Side-chain replacements in a minibinder against a bacterial DinB-like domain-containing protein

Target sequence: MSERQAFLSAWERETATTLKVLRAYPGAKEAMKPHDTCRSAKELAWTFAVEGVAGAAAVQGEFKFPPPNMPKMPENWQGTLGEVERAFKKMADEVRKVDDRQLSTTIKFYTAPKQLGDVRRQDFLWLMLNDMIHHRGQFSVYLRMAGGKVPSIYGPSKDEP

Starting binder sequence: SDEMFALFLQGLYVMSPDVPDELKEMFSEIMKLTANPNSDNKEIAKKIKDFKKEAKKKGKLSQEFYDKLDVIIEYFEENA

This is the structural model for those sequences.
Amino acid sequence: MSERQAFLSAWERETATTLKVLRAYPGAKEAMKPHDTCRSAKELAWTFAVEGVAGAAAVQGEFKFPPPNMPKMPENWQGTLGEVERAFKKMADEVRKVDDRQLSTTIKFYTAPKQLGDVRRQDFLWLMLNDMIHHRGQFSVYLRMAGGKVPSIYGPSKDEP
Amino acid sequence: SDEMFALFLQGLYVMSPDVPDELKEMFSEIMKLTANPNSDNKEIAKKIKDFKKEAKKKGKLSQEFYDKLDVIIEYFEENA
Repeated sequence: MSERQAFLSAWERETATTLKVLRAYPGAKEAMKPHDTCRSAKELAWTFAVEGVAGAAAVQGEFKFPPPNMPKMPENWQGTLGEVERAFKKMADEVRKVDDRQLSTTIKFYTAPKQLGDVRRQDFLWLMLNDMIHHRGQFSVYLRMAGGKVPSIYGPSKDEP
Repeated sequence: SDEMFALFLQGLYVMSPDVPDELKEMFSEIMKLTANPNSDNKEIAKKIKDFKKEAKKKGKLSQEFYDKLDVIIEYFEENA
């Protein structure tokens, strides 16, 4: 299995799990924050769309730093969820169009303080996947606090033994 | 380490869409400075402090965002 194929398999599996978690969240509580220091549920959920959009741009060779054209967060939960779904699919579709040689080319991104270096597009994609998994872990706390059931992600949870 | 701090700056990239339109130019300048090895560390810290002050007047950014900015400010002040 190539690195591209391994990434695509992981991306499709992990994004399906993330959407399962997001769909379980009660949209009426989109503004809920676990406490003052946290983003709202909608703001945190929006990071998933940003991860997909940024990754797709890196695959397409359209990546810019700093990013001039990040999409605006939609006004409501349903719009936010729709954009997350679209961004996740777009990323997968773009990865299918390229090969490992194209993904071994680089973009400029942080490698040290005050330094942009060459980062393989494939490494940037792994960063977006890792970031998504991290944010999904945070979002599971929001879901539990909002009274929703936390779906099984990697094994039994309190809500799905 | 520098690699750990680079990961912290990468987090700000993902959070940049949260920045209100009227502050996006200020934030873009900060990102350009933090991507340039010739930038003055004290200037970076000051620009981030100015951004944070203006953002608090607007009331639209999370404390989590401000906490990340504080870590970055401290880094550049300690290494000025």

All structures and outcomes here come from computer prediction, and none is measured in an experiment.

What happens when the binder changes from E to Q at position 64? Predicted binding stays about the same. In helix 4, E64 forms a salt bridge with target R39, whereas Q64 hydrogen bonds to that arginine and to the backbone of target T37, and touches C38. Neutral polar contacts seem able to substitute for the charge pair. The parent sequence, meaning the best design so far, keeps E64.

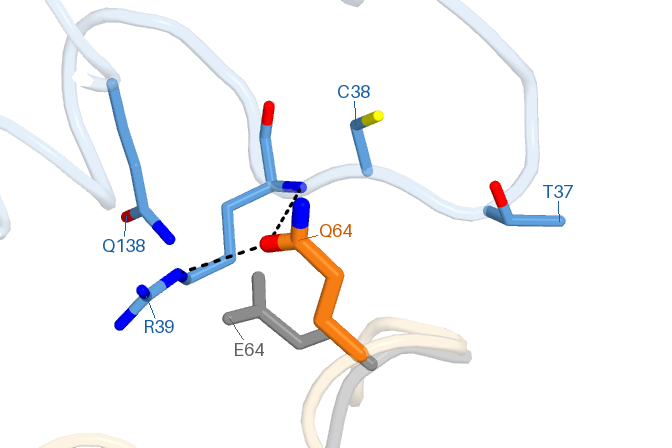
E to Q at position 64 near target T37, C38 and R39, with the old side chain gray, the new one orange and target residues blue. Only one of the repeated predictions is pictured each time, with dashes for its possible hydrogen bonds; a bond that most other predictions lack is treated as absent in the text.

How does L to Q at position 9 fare? It is predicted to be harmless, but offers no gain and is not kept. L9, in helix 1, rests against target Y110 and P113, while Q9 hydrogen bonds to target D131. The binder repositions, with its M4 taking up Y110 and P113, which may offset the loss of the leucine.

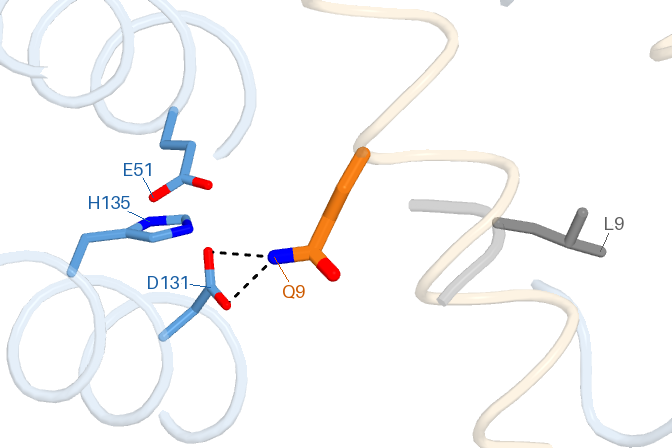
L to Q at position 9, with the old binder overlaid on the new pose, near target E51, D131 and H135.

What about E to K at position 64 together with F to H at position 76? This variant is predicted to impair binding severely and is dropped. The parent sequence pairs E64 with target R39 and sets F76 against target K114, but the variant cannot be placed reliably. Lysine might repel the arginine, and histidine offers less hydrophobic surface than phenylalanine; either could be responsible.

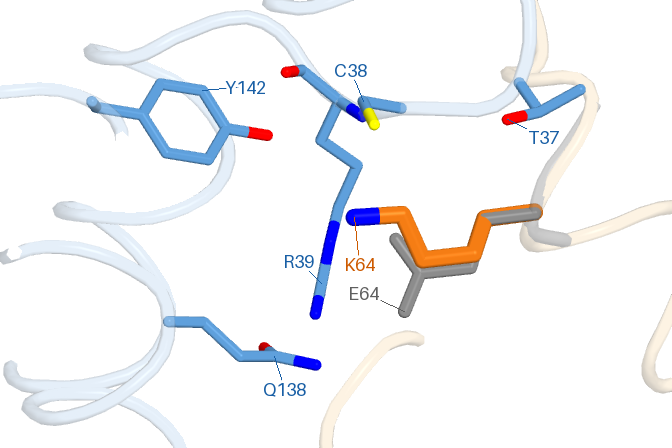
E to K at position 64, with the variant overlaid on the earlier pose, near target T37, C38 and R39.

What follows from Y to I at position 13 combined with P to F at position 17? The pair underperforms in silico and is set aside. Both lie in helix 1. Binder Y13 nestles among target F63, F65, P67, F109 and F124, whereas I13 makes no consistent contact. F17 retains the proline's partners, target V50 and M70, and adds P67. Leaving the aromatic cluster looks costly, though this variant alone cannot separate the two effects.

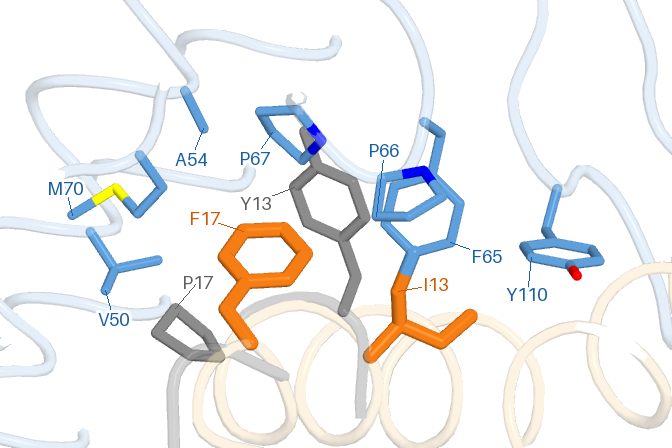
Y to I at position 13 and P to F at position 17, near target V50, F65, P67 and M70.

How does the binder respond to Y to S at position 13? This replacement is expected to hurt, so Y13 stays. Of the tyrosine's partners, serine reaches only target F65, and several contacts from binder helix 2 also fall away. A small polar side chain apparently cannot do the ring's job in this hydrophobic patch.

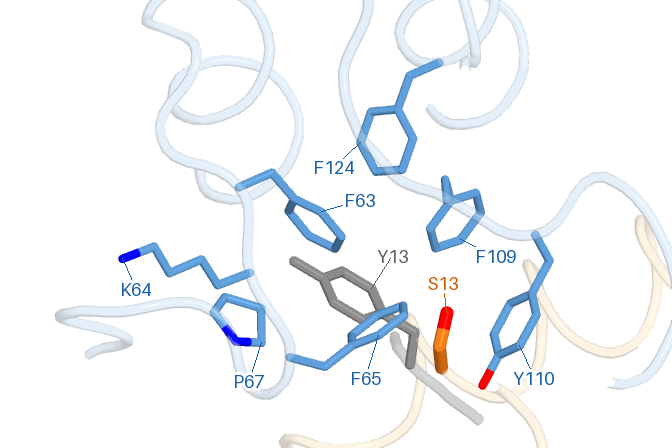
Y to S at position 13, near target F63, F65, P67, F109 and F124.

What does P to F at position 17 do on its own? It is predicted to improve binding, and F17 enters the parent sequence. The larger side chain touches target P67 as well as V50 and M70, plausibly burying more nonpolar surface. Removing proline may also suit the helix. This result points to isoleucine at position 13 as the liability in the earlier pair.

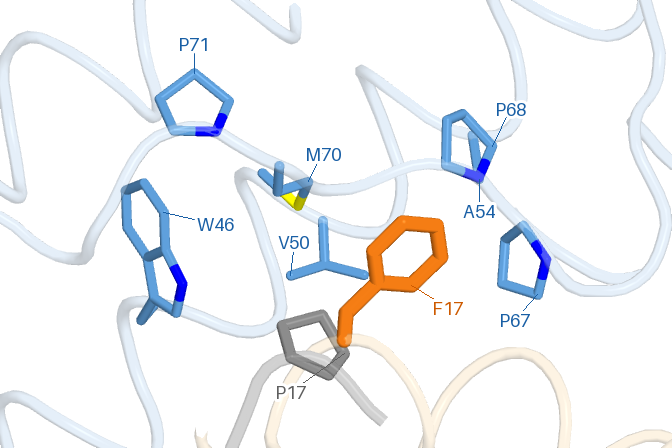
P to F at position 17, near target V50, P67 and M70.

What is the effect of M to Q at position 31 plus I to K at position 44? Together they are predicted to be very harmful, and neither is kept. In the parent sequence, M31 of helix 2 lies along target F65, P66 and P67, and I44 of helix 3 meets target K114. The variant yields no trustworthy arrangement. Both replacements remove hydrophobic side chains, and one may bring like charges together, but their shares of the loss are unknown.

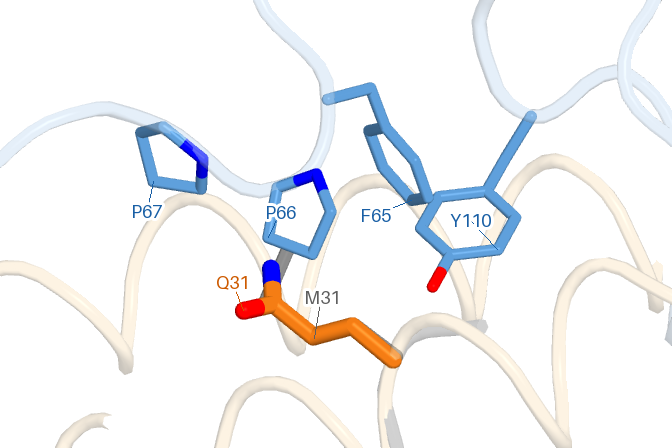
M to Q at position 31, with the variant overlaid on the earlier pose, near target F65, P66, P67 and Y110.

And Y to L at position 13? The variant underperforms the parent sequence in silico, so tyrosine remains. Leucine touches only target F65, and the binder settles differently, with its F5 meeting target Y110, T111 and A112. Taken with isoleucine and serine, this suggests that hydrophobicity alone is insufficient and that the site favors the reach and flat face of a ring.

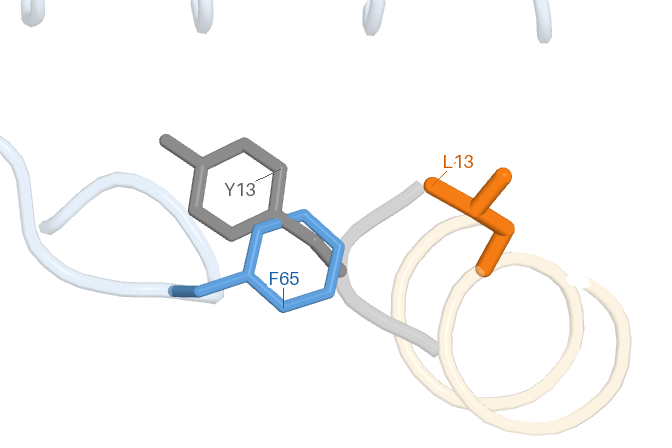
Y to L at position 13, with the old binder overlaid on the new pose, near target F65.

Where does Q to D at position 63 leave the design? Essentially no change in binding is predicted, and Q63 is retained. Both residues touch target T37 from helix 4, and D63 adds a hydrogen bond between the two backbones. Such a bond needs no particular side chain, which may explain the tolerance.

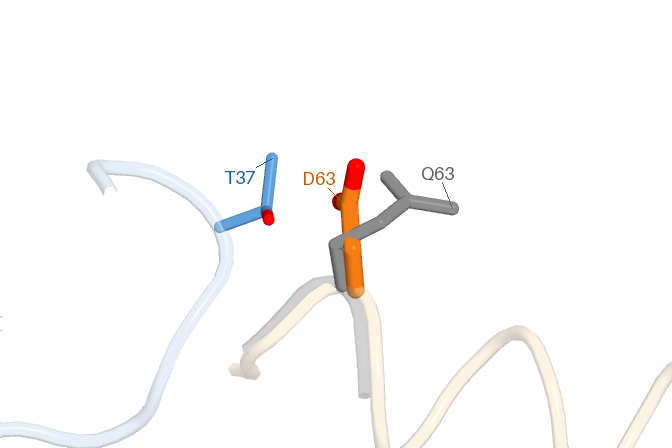
Q to D at position 63, near target T37.

What comes of F to N at position 17? It is expected to hurt binding, and the parent sequence keeps F17. Asparagine still touches target V50 and hydrogen bonds to the backbone of T47, but gives up P67 and M70. The new polar bond evidently does not repay the lost hydrophobic contact.

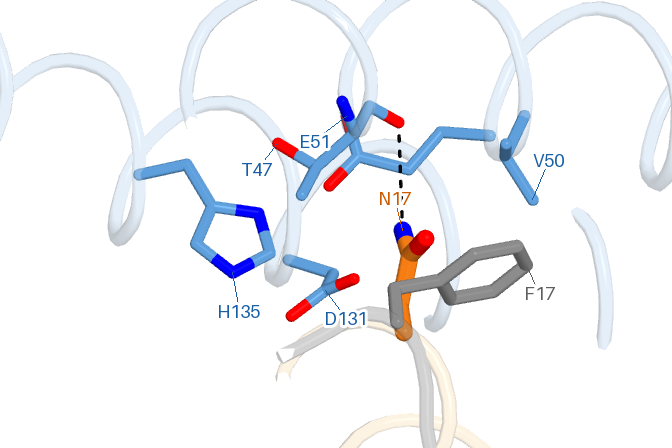
F to N at position 17, with the old binder overlaid on the new pose, near target T47, V50 and E51.

How does S to Y at position 39 turn out? This replacement is predicted to impair binding sharply and is discarded. Serine and tyrosine both hydrogen bond to target K114 through their backbone, so the contacts do not explain the loss. One possibility is that this binder loop accommodates a bulky ring poorly.

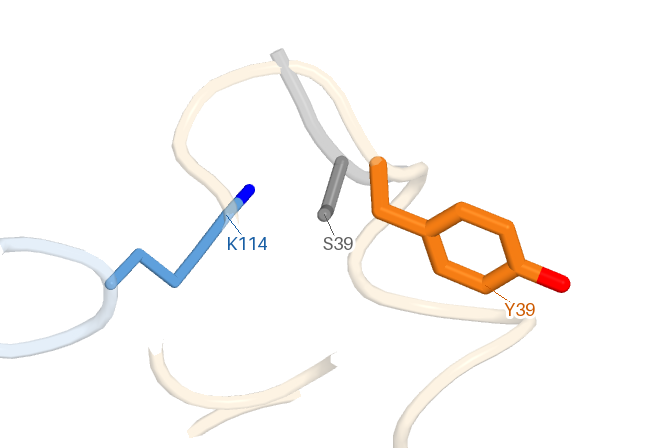
S to Y at position 39, near target K114.

What happens with A to V at position 6? The variant outperforms the parent sequence in silico and takes its place. From helix 1, alanine touches target T111 and A112, and valine extends to Y110 as well. Binder V14 also gains a contact with target M128. The extra methyl groups probably give a closer fit against the target strand.

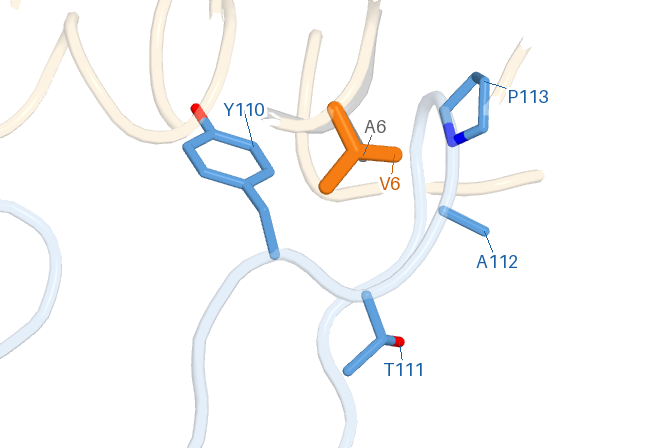
A to V at position 6, near target Y110, T111 and A112.

What about D to L at position 18? The replacement is predicted to be neutral and is not carried forward. In the parent sequence, D18 of helix 1 forms a salt bridge with target R39; leucine instead lies against target E43. Meanwhile binder Y13 trades target F109 and F124 for V50 and A54. The gains and losses seem to balance, so this salt bridge appears dispensable.

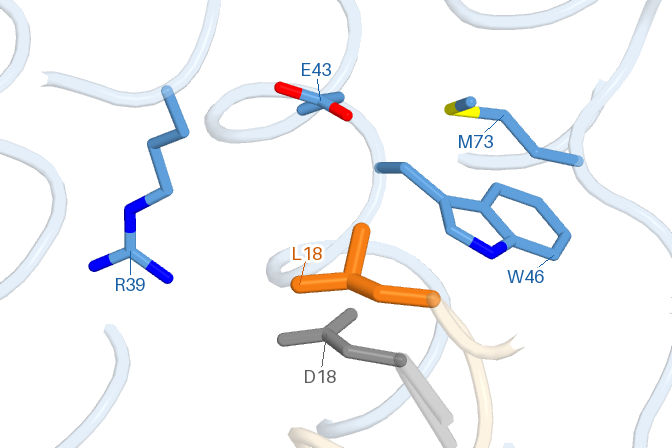
D to L at position 18, near target R39 and E43.

How do L to F at position 9 and K to M at position 24 perform together? They are expected to hurt a great deal, and both are dropped. F9 keeps the leucine's contact with target Y110 and adds P113, while M24 in helix 2 touches target M70 just as lysine does. These contacts offer no explanation, and neither replacement can be singled out.

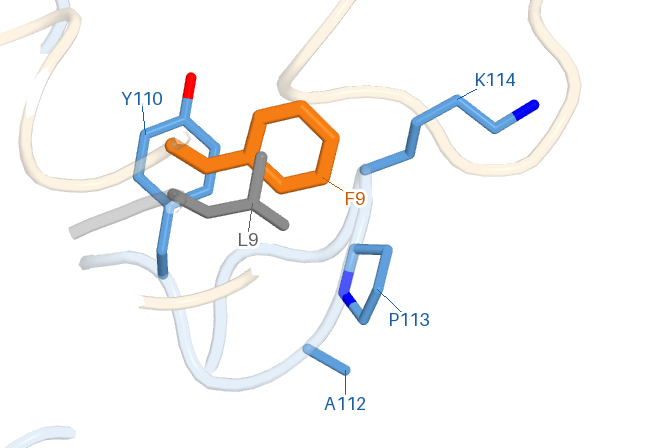
L to F at position 9, near target Y110 and P113.

What results from T to D at position 34? It is predicted to be strongly harmful, so T34 stays. This helix 2 threonine hydrogen bonds to target Y110, sits snugly against it, and makes a backbone hydrogen bond with target K114. Aspartate preserves only the hydrogen bond to Y110, and binder Q10 and Y13 lose contacts too. The site probably needs threonine's nonpolar surface and may tolerate a partly buried charge badly.

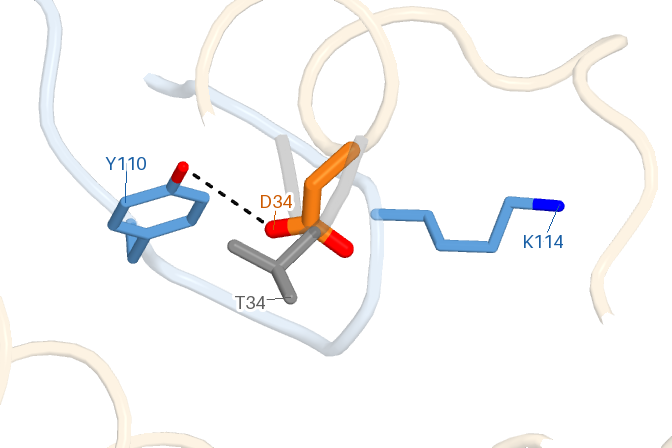
T to D at position 34, near target Y110 and K114.

What is the outcome of D to E at position 18 along with S to P at position 62? The pair is expected to help, and both replacements are kept. E18 maintains the salt bridge with target R39. In the loop before helix 4, P62 retains serine's contact with R39 and adds target C38. A longer acidic side chain or a stiffer loop could account for the gain, but neither is tested alone.

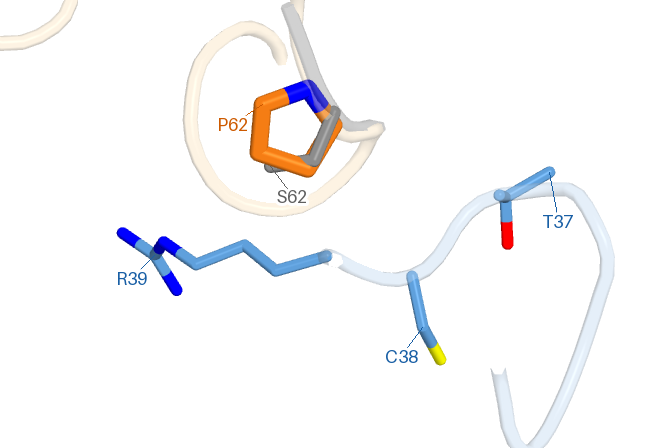
S to P at position 62, near target T37, C38 and R39.

This variant is the best overall and far outperforms the starting binder in silico, with a confidently predicted interface. It carries A to V at position 6, P to F at 17, D to E at 18 and S to P at 62.

Final binder sequence: SDEMFVLFLQGLYVMSFEVPDELKEMFSEIMKLTANPNSDNKEIAKKIKDFKKEAKKKGKLPQEFYDKLDVIIEYFEENA

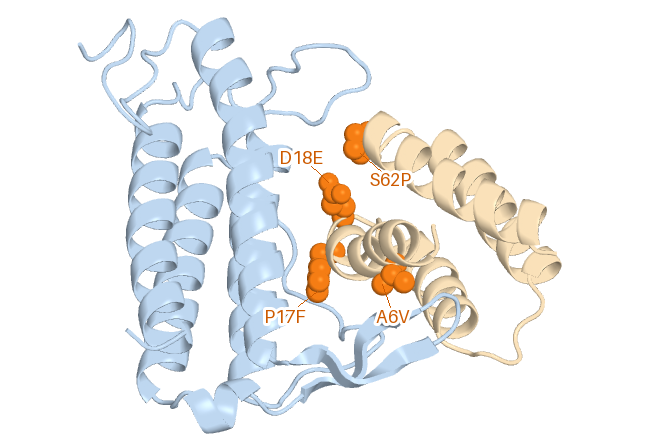
The whole final complex, with the target pale blue, the binder pale orange and the side chains that differ from the start as orange spheres.

The predictions favor a binder that covers this target's hydrophobic patches from helix 1: tyrosine at position 13 among target F63, F65, P67, F109 and F124, phenylalanine at 17 against V50, P67 and M70, and valine at 6 along the strand from Y110 to A112. They also favor threonine at binder position 34 beside target Y110 and serine at 39 near target K114. Binder M31, I44 and F76 are worth preserving, although the evidence comes only from paired replacements. Around target R39 the predictions are more forgiving, favoring E18 and P62 together while allowing either of the salt bridges from binder positions 18 and 64 to go.

They disfavor small or aliphatic residues at binder position 13, asparagine at 17, aspartate at 34 and tyrosine at 39. Caution also applies to lysines facing target R39 or K114, and to combining F9 with M24 in the binder.